Mutations in a nanobody designed against DNA polymerase III PolC

The target is bacterial PolC-type DNA polymerase III, possibly a single domain of it: MTDKSDINFIAIDFETATSKRASICEVGICVIRHGEIAETRSWLVRPEDNRYQYWNIKVHGIRPHDTEDAPDFRQVWEEIERTYLDEFDTFVAHNVPFDRSCLQHSAELYRIHLPELKWICSLQMARKIYSFGCNSLDYLCEQLGIEQRTHHRAGDDAEMCARLYLREINDMANNQNNRKL

The starting nanobody, numbered sequentially like the target, is: QVQLVESGGGLVQAGDSLRLSCAASGRTFSVFPMGWFRQALGKEREFVAVINRKGDRTYYTDSVKGRFTISRDNAKNTVYLQMNSLKPEDTAVYYCARLGDDFRGYGDPGDAVDYWGQGTQVTVSS

Predicted starting complex, target first:
């Protein structure tokens, strides 16, 4: 059984304004300290040129008007780094290749020096330990009985990802595919 | 084996309607996003429409918006494309597709396809 005092991470979710990975328009985090939710936060982000593609607006509902006066990614990241990254070195995301690429490309665009970060993919973990046939975040949360908030903002998705990963840790430790003796 | 079988294609006149159907084999198709793509002769395959697993969010390429409607019946594992006010420019092979569980709705839907149908020809004469 995993000691809860050793379970410390930030679940993170990015929403993008266009097909460019550097076009983050919302950041959501859920901070897990000692196996418990410590904080859930969201920031609206003004993407480069405040430009949006129709498809992306349809996915998340964030429009140019919502972000025209928001801080840019450099400003939001500086707050995250100052507030959390002395304590935390581990990000969890549902489909890490997407979120890691968003961060990497945004750091290039805004000339941000990223610290060494560990990434854990809750989607890949679900593929290894569950047999539901689909491992999308919302479907997994439904199947596992993980409470979903009433609004699907980036902070809410980050919190769902955090709760999913906490469940995955527990289920992996318990060996859900118990062998018959 | 995942199989997607399209039907309902054919030759029609401009202004006509057609309804395409895509029957999916297997129990898990009701939990994946689905889409329709098309490829005209000599052109690259393009996204037409996508529908999420629940059927409550739909997305269309600009050229078909307002004329085409994607829908799904999860009890029957079937996805539909209702095509109204057809134009000669709609002439193409239409493919049903299943999108993967790593699809979050961002980027080109074609990059997220994990299974393609065989395709059905739609020809719109002027």
């Amino acid at each position: 059984m995993t000691d809860k005092s050793d379970i410390n991470f930030i679940a993170i979710d990015f929403e993008t304004a266009t097909s460019k990975r550097a076009s983050i328009c919302e950041v959501g985090i859920c901070v897990i300290r000692h196996g418990e939710i410590a904080e859930t936060r969201s920031w609206l982000v003004r993407p480069e040129d405040n430009r949006y593609q129709y498809w992306n607006i349809k996915v998340h509902g964030i429009r140019p008007h919502d972000t025209e006066d928001a801080p840019d990614f450099r400003q939001v990241w500086e707050e995250i780094e100052r507030t959390y990254l002395d304590e935390f070195d581990t990000f969890v995301a549902h489909n890490v290749p997407f979120d890691r690429s968003c961060l990497q490309h945004s750091a290039e665009l805004y000339r941000i020096h990223l610290p060494e970060l560990k990434w854990i993919c809750s989607l890949q973990m679900a593929r290894k330990i569950y047999s539901f046939g689909c491992n999308s975040l919302d479907y997994l949360c439904e199947q596992l009985g993980i409470e979903q908030r009433t609004h699907h903002r980036a902070g809410d998705d980050a919190e769902m990802c955090a709760r999913l990963y906490l469940r995955e840790i527990n289920d992996m430790a318990n060996n859900q595919n118990n062998r018959k003796l | 084996q995942v199989q997607l079988v399209e039907s309902g294609g054919g030759l029609v006149q401009a202004g006509d309607s057609l309804r395409l159907s895509c029957a999916a084999s297997g129990r898990t198709f009701s939990v994946f996003p689905m889409g329709w793509f098309r490829q005209a002769l000599g052109k690259e395959r393009e996204f037409v429409a996508v529908i999420n697993r629940k059927g409550d969010r739909t997305y269309y390429t600009d050229s078909v918006k307002g004329r085409f409607t994607i829908s799904r019946d999860n009890a029957k594992n079937t996805v539909y494309l209702q095509m109204n006010s057809l134009k000669p420019e709609d002439t193409a092979v239409y493919y049903c597709a299943r999108l993967g569980d790593d699809f979050r709705g961002y980027g080109d839907p074609g990059d997220a396809v994990d299974y393609w149908g065989q395709g059905t020809q739609v020809t719109v004469s002027s």

All structures and effects described here are computed, not measured, and may not reflect real binding.

1. Introducing V31K, F32Y and R104Y into the starting nanobody, the first baseline, is predicted to destabilize the complex strongly. In the baseline, V31 and F32 of CDR1 rest against target C134, and R104 of CDR3 forms salt bridges with target D13 and D99. Tyrosine cannot supply that positive charge, which may contribute, but the variant has no reliable binding mode to inspect.

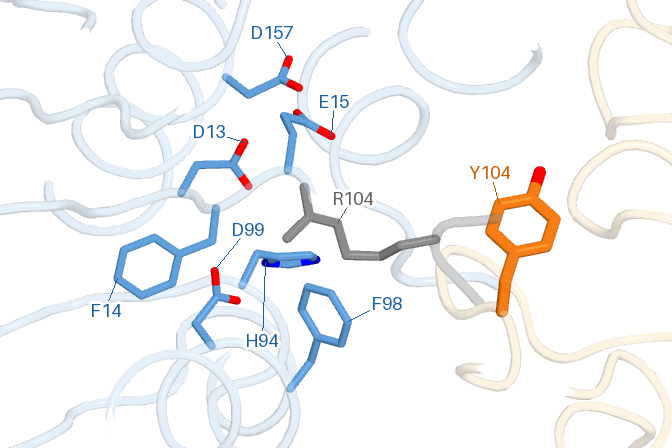
R104Y, overlaid on the baseline pose near target D13, E15 and D99, with the old side chain gray, the new one orange and target residues blue. Only one of the repeated predictions is pictured each time, with dashes for its possible hydrogen bonds; the text follows the consensus of the predictions, so the two can differ.

2. F32Y, D102S and G107T together are predicted to destabilize the complex markedly. Y32 adds a hydrogen bond to the target G133 backbone, and T107 reaches target W55 and F98, while S102 gives up the backbone hydrogen bond that D102 makes with target N95. With more gained than lost, these contacts do not readily explain the result.

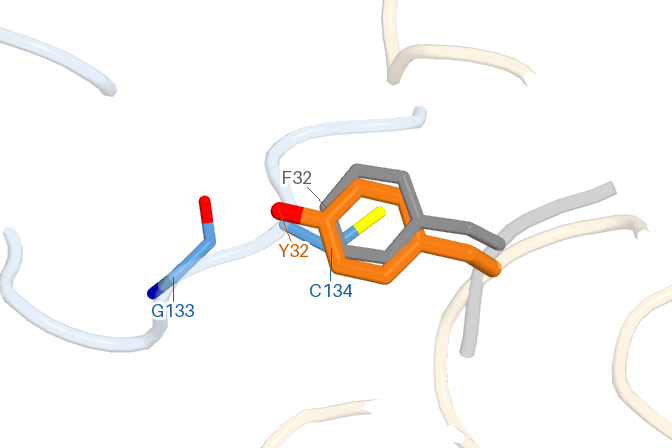
F32Y beside target G133 and C134.

3. With F32L, R57S and G105Q, the model predicts a large destabilization. L32 still meets target C134, and S57 in CDR2 loses only marginal contact. Q105 trades glycine's backbone hydrogen bond to target W55 for contacts with target N95 and F98. The nanobody shifts and R104 loses both salt bridges, suggesting that a side chain at 105 may displace the loop.

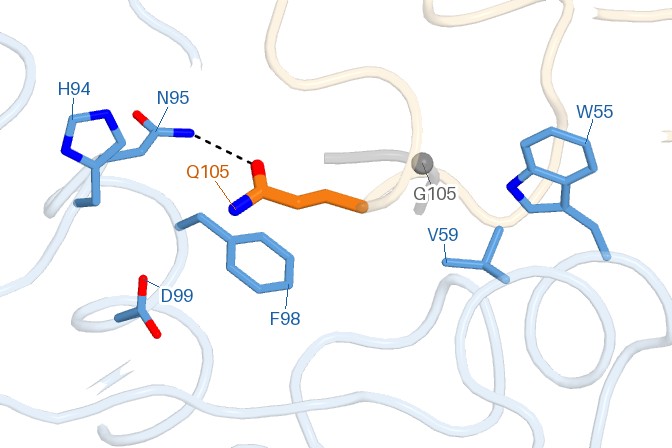
G105Q among target W55, N95 and F98.

4. Y59V with D101E leaves predicted stability essentially unchanged. In CDR2, valine lies against target W55 and K58 as tyrosine does. In CDR3, the longer E101 preserves the salt bridge to target R127 and the hydrogen bonds to target N135, exchanging contact with target C134 and S136 for L123. The main interactions survive, and the starting design remains the baseline.

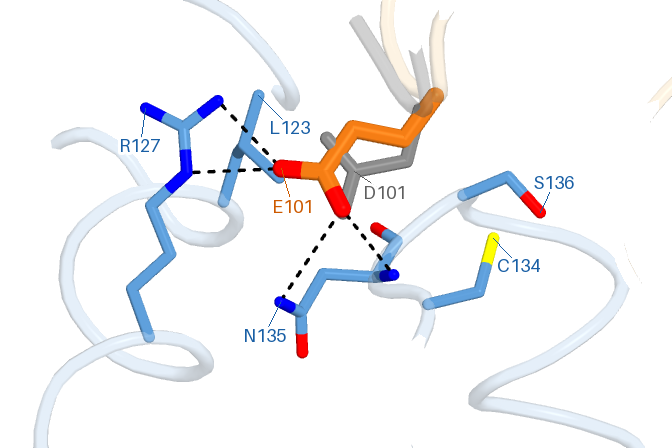
D101E near target L123, R127 and N135.

5. The pair R53D and G107T is expected to destabilize the complex severely. Baseline R53, in CDR2, forms salt bridges with target D138 and E142, so an aspartate would face two like charges. Repulsion is plausible, although no dependable pose emerges and G107T also appears in step 2.

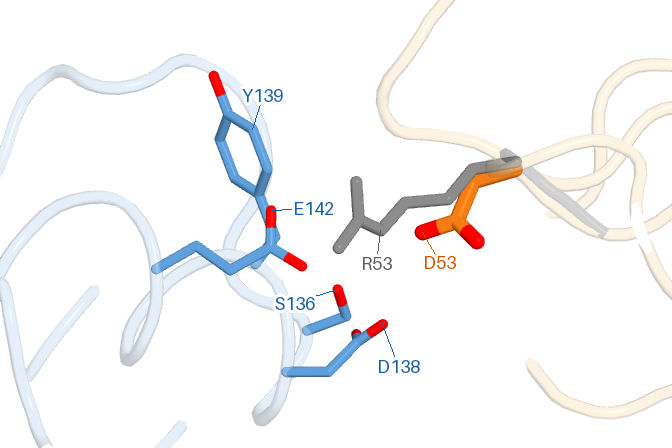
R53D, overlaid on the baseline pose near target D138, Y139 and E142.

6. Combining R53L with D102H also gives a large predicted destabilization, and the placement of the nanobody is uncertain. Leucine avoids repulsion but cannot pair with target D138 or E142. Together with step 5, this suggests that the site needs a positive charge, though H102 may disturb the backbone bond to target N95.

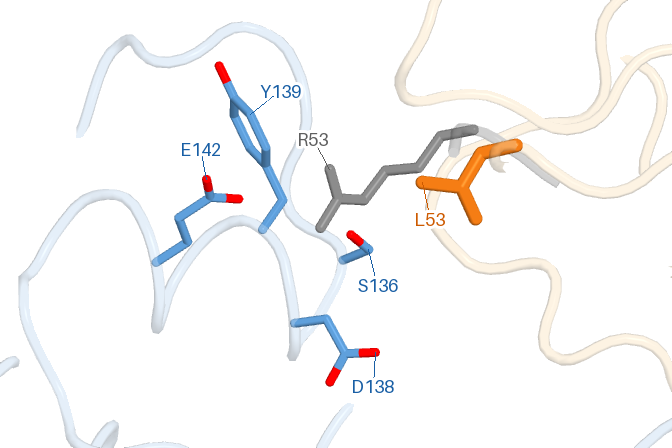
R53L near target D138, Y139 and E142.

7. V31P and D101N are predicted to destabilize the complex greatly, leaving no trustworthy pose. Asparagine resembles aspartate in shape but lacks the charge for a salt bridge with target R127. Proline may also constrain CDR1 where it meets target C134 and Y139.

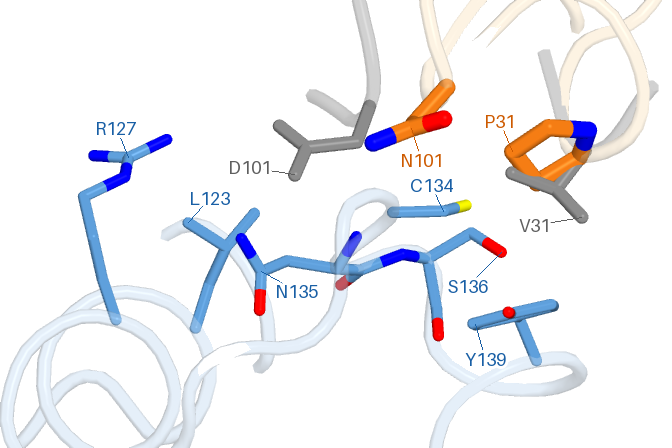
D101N and V31P near target R127, C134, N135 and Y139.

8. For R104V with G107A, the prediction is a much less stable complex with no well-defined arrangement. Valine is too short and nonpolar to replace arginine between target D13 and D99. G107 only grazes target W55, so any cost of alanine there may come from restricting the loop backbone.

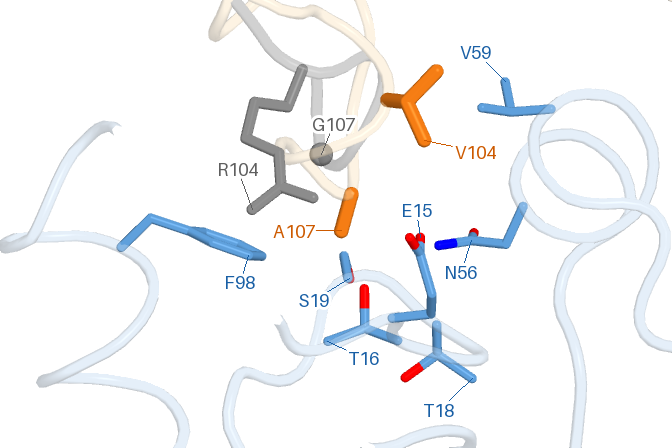
R104V and G107A near target E15, N56, V59 and F98.

9. V31A together with D102S is predicted to stabilize the complex. The smaller A31 retains contact with target C134 and Y139, while S102 loses the backbone bond to target N95. Elsewhere, binder T58 gains a backbone hydrogen bond to target K58, and binder Y106 bonds to the target T16 backbone. The benefit may therefore be indirect, from the loops settling differently. D102S is evidently tolerated here, which points to its partners in step 2. Both mutations enter the baseline.

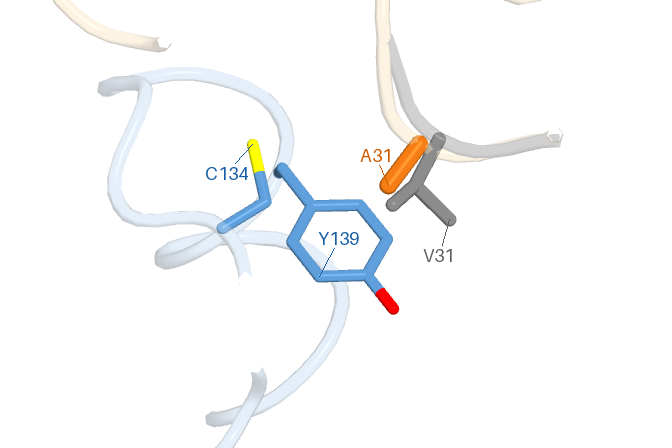
V31A beside target C134 and Y139.

10. A31V, K54Y and R104K are predicted to destabilize the new baseline substantially. V31 touches the same residues as alanine, and binder Y54 gains a hydrogen bond to target E142. R104, which now pairs with target D13 and E15, gives way to a lysine that pairs only with D13. The T58 bond from step 9 and the contact of Y106 with target H60 also disappear. Arginine's broad guanidinium group may span this acidic cluster better than a single amine.

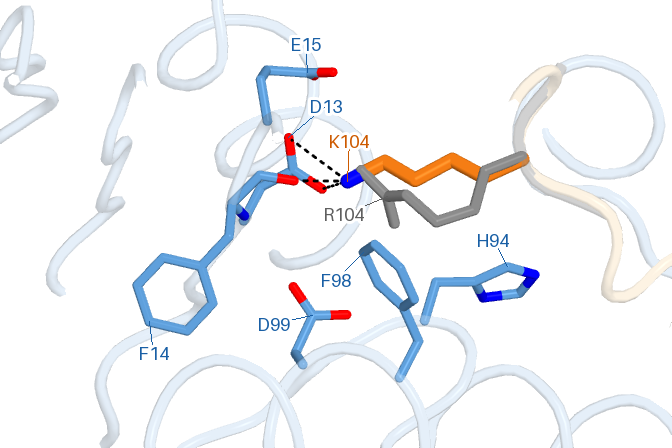
R104K among target D13, F14, E15 and F98.

11. Making D101S and R104F produces a large predicted destabilization. No credible pose is obtained, but neither new side chain can form the original salt bridges, from 101 to target R127 and from 104 to target D13 and E15. CDR3 probably loses two anchors at once.

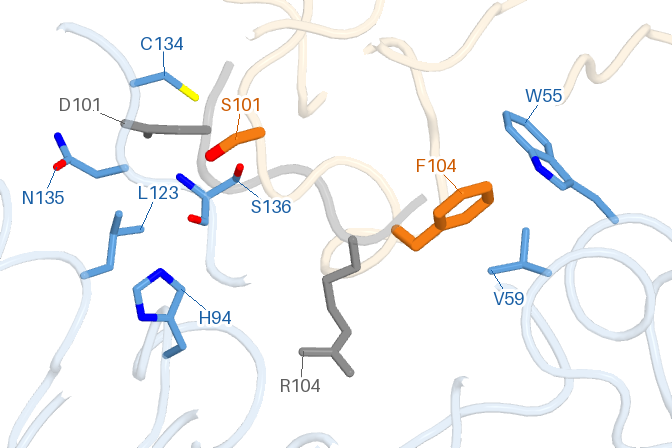
D101S and R104F, overlaid on the baseline pose near target W55, H94, L123 and N135.

12. A31D with D101S is expected to destabilize the complex sharply, again without a reliable pose. R104 is retained this time, but serine cannot pair with target R127, and D31 would put a charge against the largely nonpolar target C134 and Y139. Either change could be responsible.

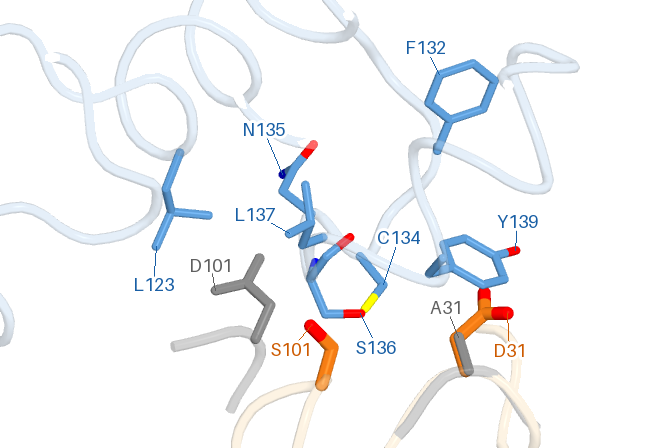
D101S and A31D, overlaid on the baseline pose near target C134, N135 and Y139.

13. The combination of F32L and G105S is predicted to leave the complex far less stable, with its geometry unresolved. Baseline F32 covers target G133 and C134, and G105 bonds through its backbone to target W55. The same two positions change in step 3, so a need for phenylalanine cannot be separated from a need for glycine.

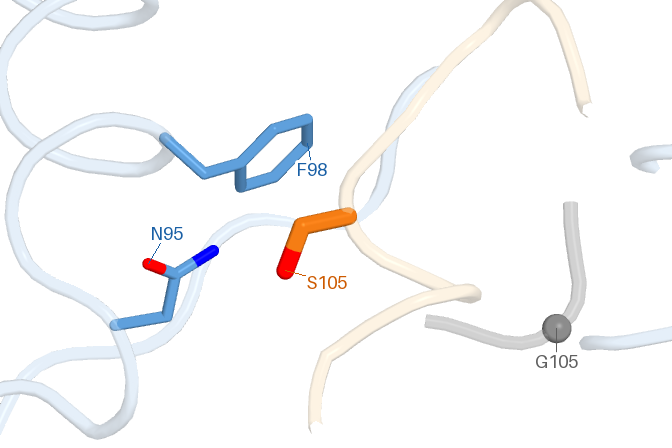
G105S, overlaid on the baseline pose near target N95 and F98.

14. D101N and F103L are predicted to destabilize the complex heavily and yield no convincing pose. Leucine would remove the aromatic ring that binder F103 sets against target W55. More tellingly, this is the fourth variant to pair a neutral residue at 101 with a large loss, consistent with a need for an acid opposite target R127.

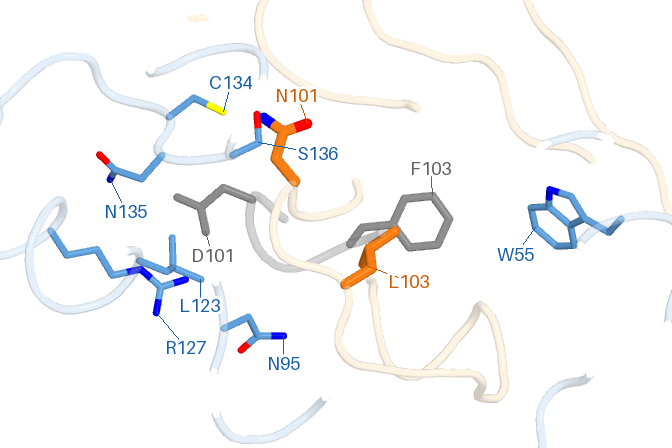
D101N and F103L, overlaid on the baseline pose near target W55, R127 and N135.

15. R57T with D101E is predicted to stabilize the complex. T57 relinquishes arginine's hydrogen bond to the target V59 backbone and makes no lasting contact. E101 keeps the salt bridge to target R127, hydrogen bonds to both the backbone and side chain of target N135, and reaches target L123. Its extra length may improve the fit, but it brings no net gain alongside Y59V in step 4, so credit remains shared. Both mutations are carried forward.

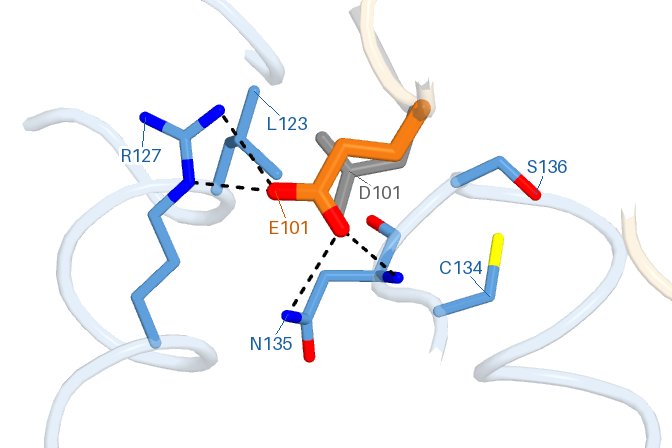
D101E near target L123, R127 and N135.

16. With F32K, R53I and Y106L, a major destabilization is predicted, and the nanobody cannot be placed with confidence. Isoleucine cannot maintain the salt bridges to target D138 and E142. Leucine lacks the hydroxyl and ring of Y106, which bonds to target E15 and T16 and nestles against target W55, N56, V59 and H60. K32 also brings a charge to target C134, so all three may contribute.

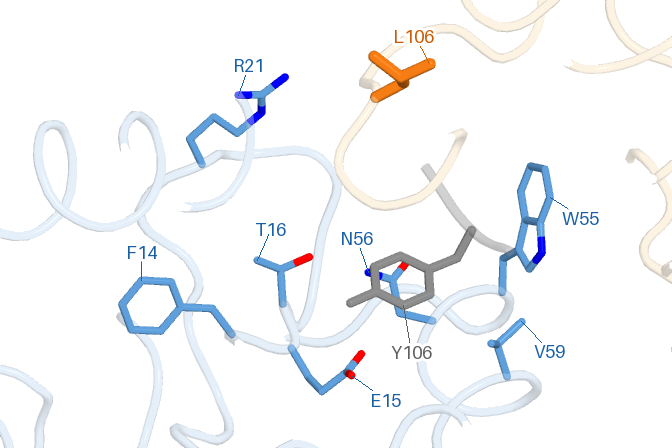
Y106L, overlaid on the baseline pose near target E15, T16, W55 and V59.

17. The CDR2 mutations V50W, K54Y and Y59V are predicted to stabilize the complex. Binder W50 contacts target V59, whereas the original valine touches target W55. Binder Y54 replaces a lysine that scarcely reaches the target, hydrogen bonding to target D138 and lying against target H151. Binder V59 rests on target W55 and K58, and its smaller size may make room for the tryptophan. These gains appear to outweigh the loss of hydrogen bonds from G105 to target W55 and from Y106 to target T16. K54Y now looks a less likely cause of the loss in step 10. All three join the baseline.

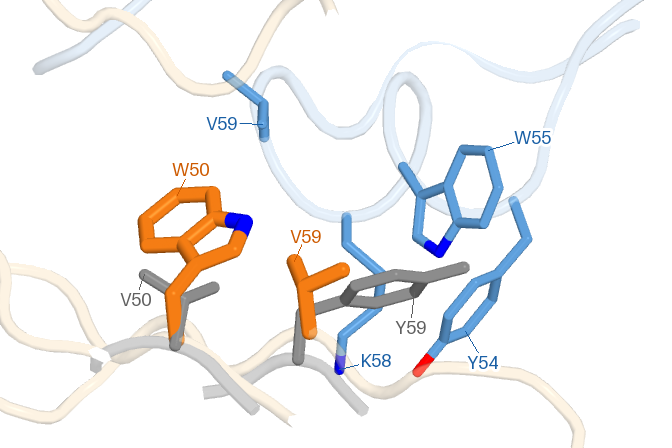
Y59V and V50W near target Y54, W55, K58 and V59.

18. Y54K and R104W are predicted to destabilize the complex strongly. The restored lysine loses the contacts with target D138 and H151. W104 only brushes target F98, whereas R104 forms salt bridges with target D13, E15 and D99 and bonds to the target F14 backbone. Binder Y106 also loses its hydrogen bond to target E15. Since earlier baselines accommodate K54, losing the arginine is probably the larger cost.

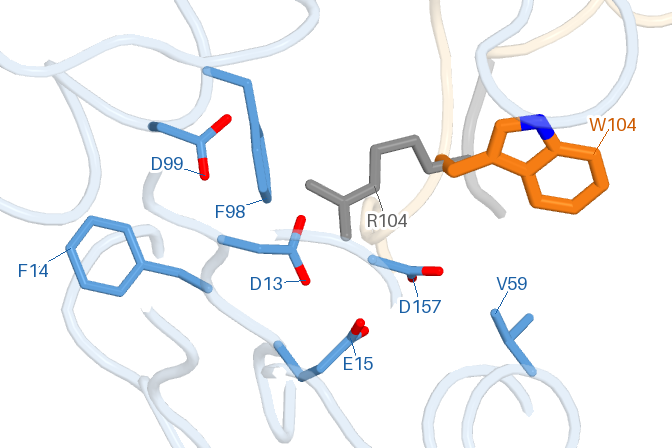
R104W near target D13, E15, F98 and D99.

The best design is that of step 17, which carries V31A, V50W, K54Y, R57T, Y59V, D101E and D102S and is predicted, with a confidently modelled interface, to form a much more stable complex than the start: QVQLVESGGGLVQAGDSLRLSCAASGRTFSAFPMGWFRQALGKEREFVAWINRYGDTTVYTDSVKGRFTISRDNAKNTVYLQMNSLKPEDTAVYYCARLGESFRGYGDPGDAVDYWGQGTQVTVSS

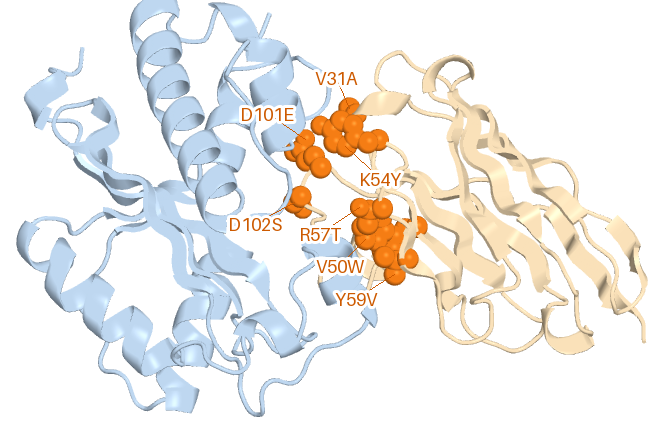
The final complex, with the target pale blue, the nanobody pale orange and side chains that differ from the start as orange spheres.

The predictions favor a binder with three charged anchors: arginine at 104 for target D13, E15 and D99, arginine at 53 for target D138 and E142, and an acid at 101 for target R127. Around them, they favor tyrosine at 106 against target E15, V59, H60 and F98, and a small nonpolar residue at 31 with phenylalanine at 32 over target C134. In CDR2, the preferred combination is tryptophan at 50 and valine at 59 against the target helix bearing W55 and V59, with tyrosine at 54 reaching target D138 and H151.

They disfavor neutralizing or reversing any anchor, substituting even lysine at 104, placing a charge at 31 or 32, and adding side chains to binder G105 or G107. Because every step combines mutations, these preferences are inferred, and are best supported at 53, 101 and 104, where several different replacements accompany large predicted losses.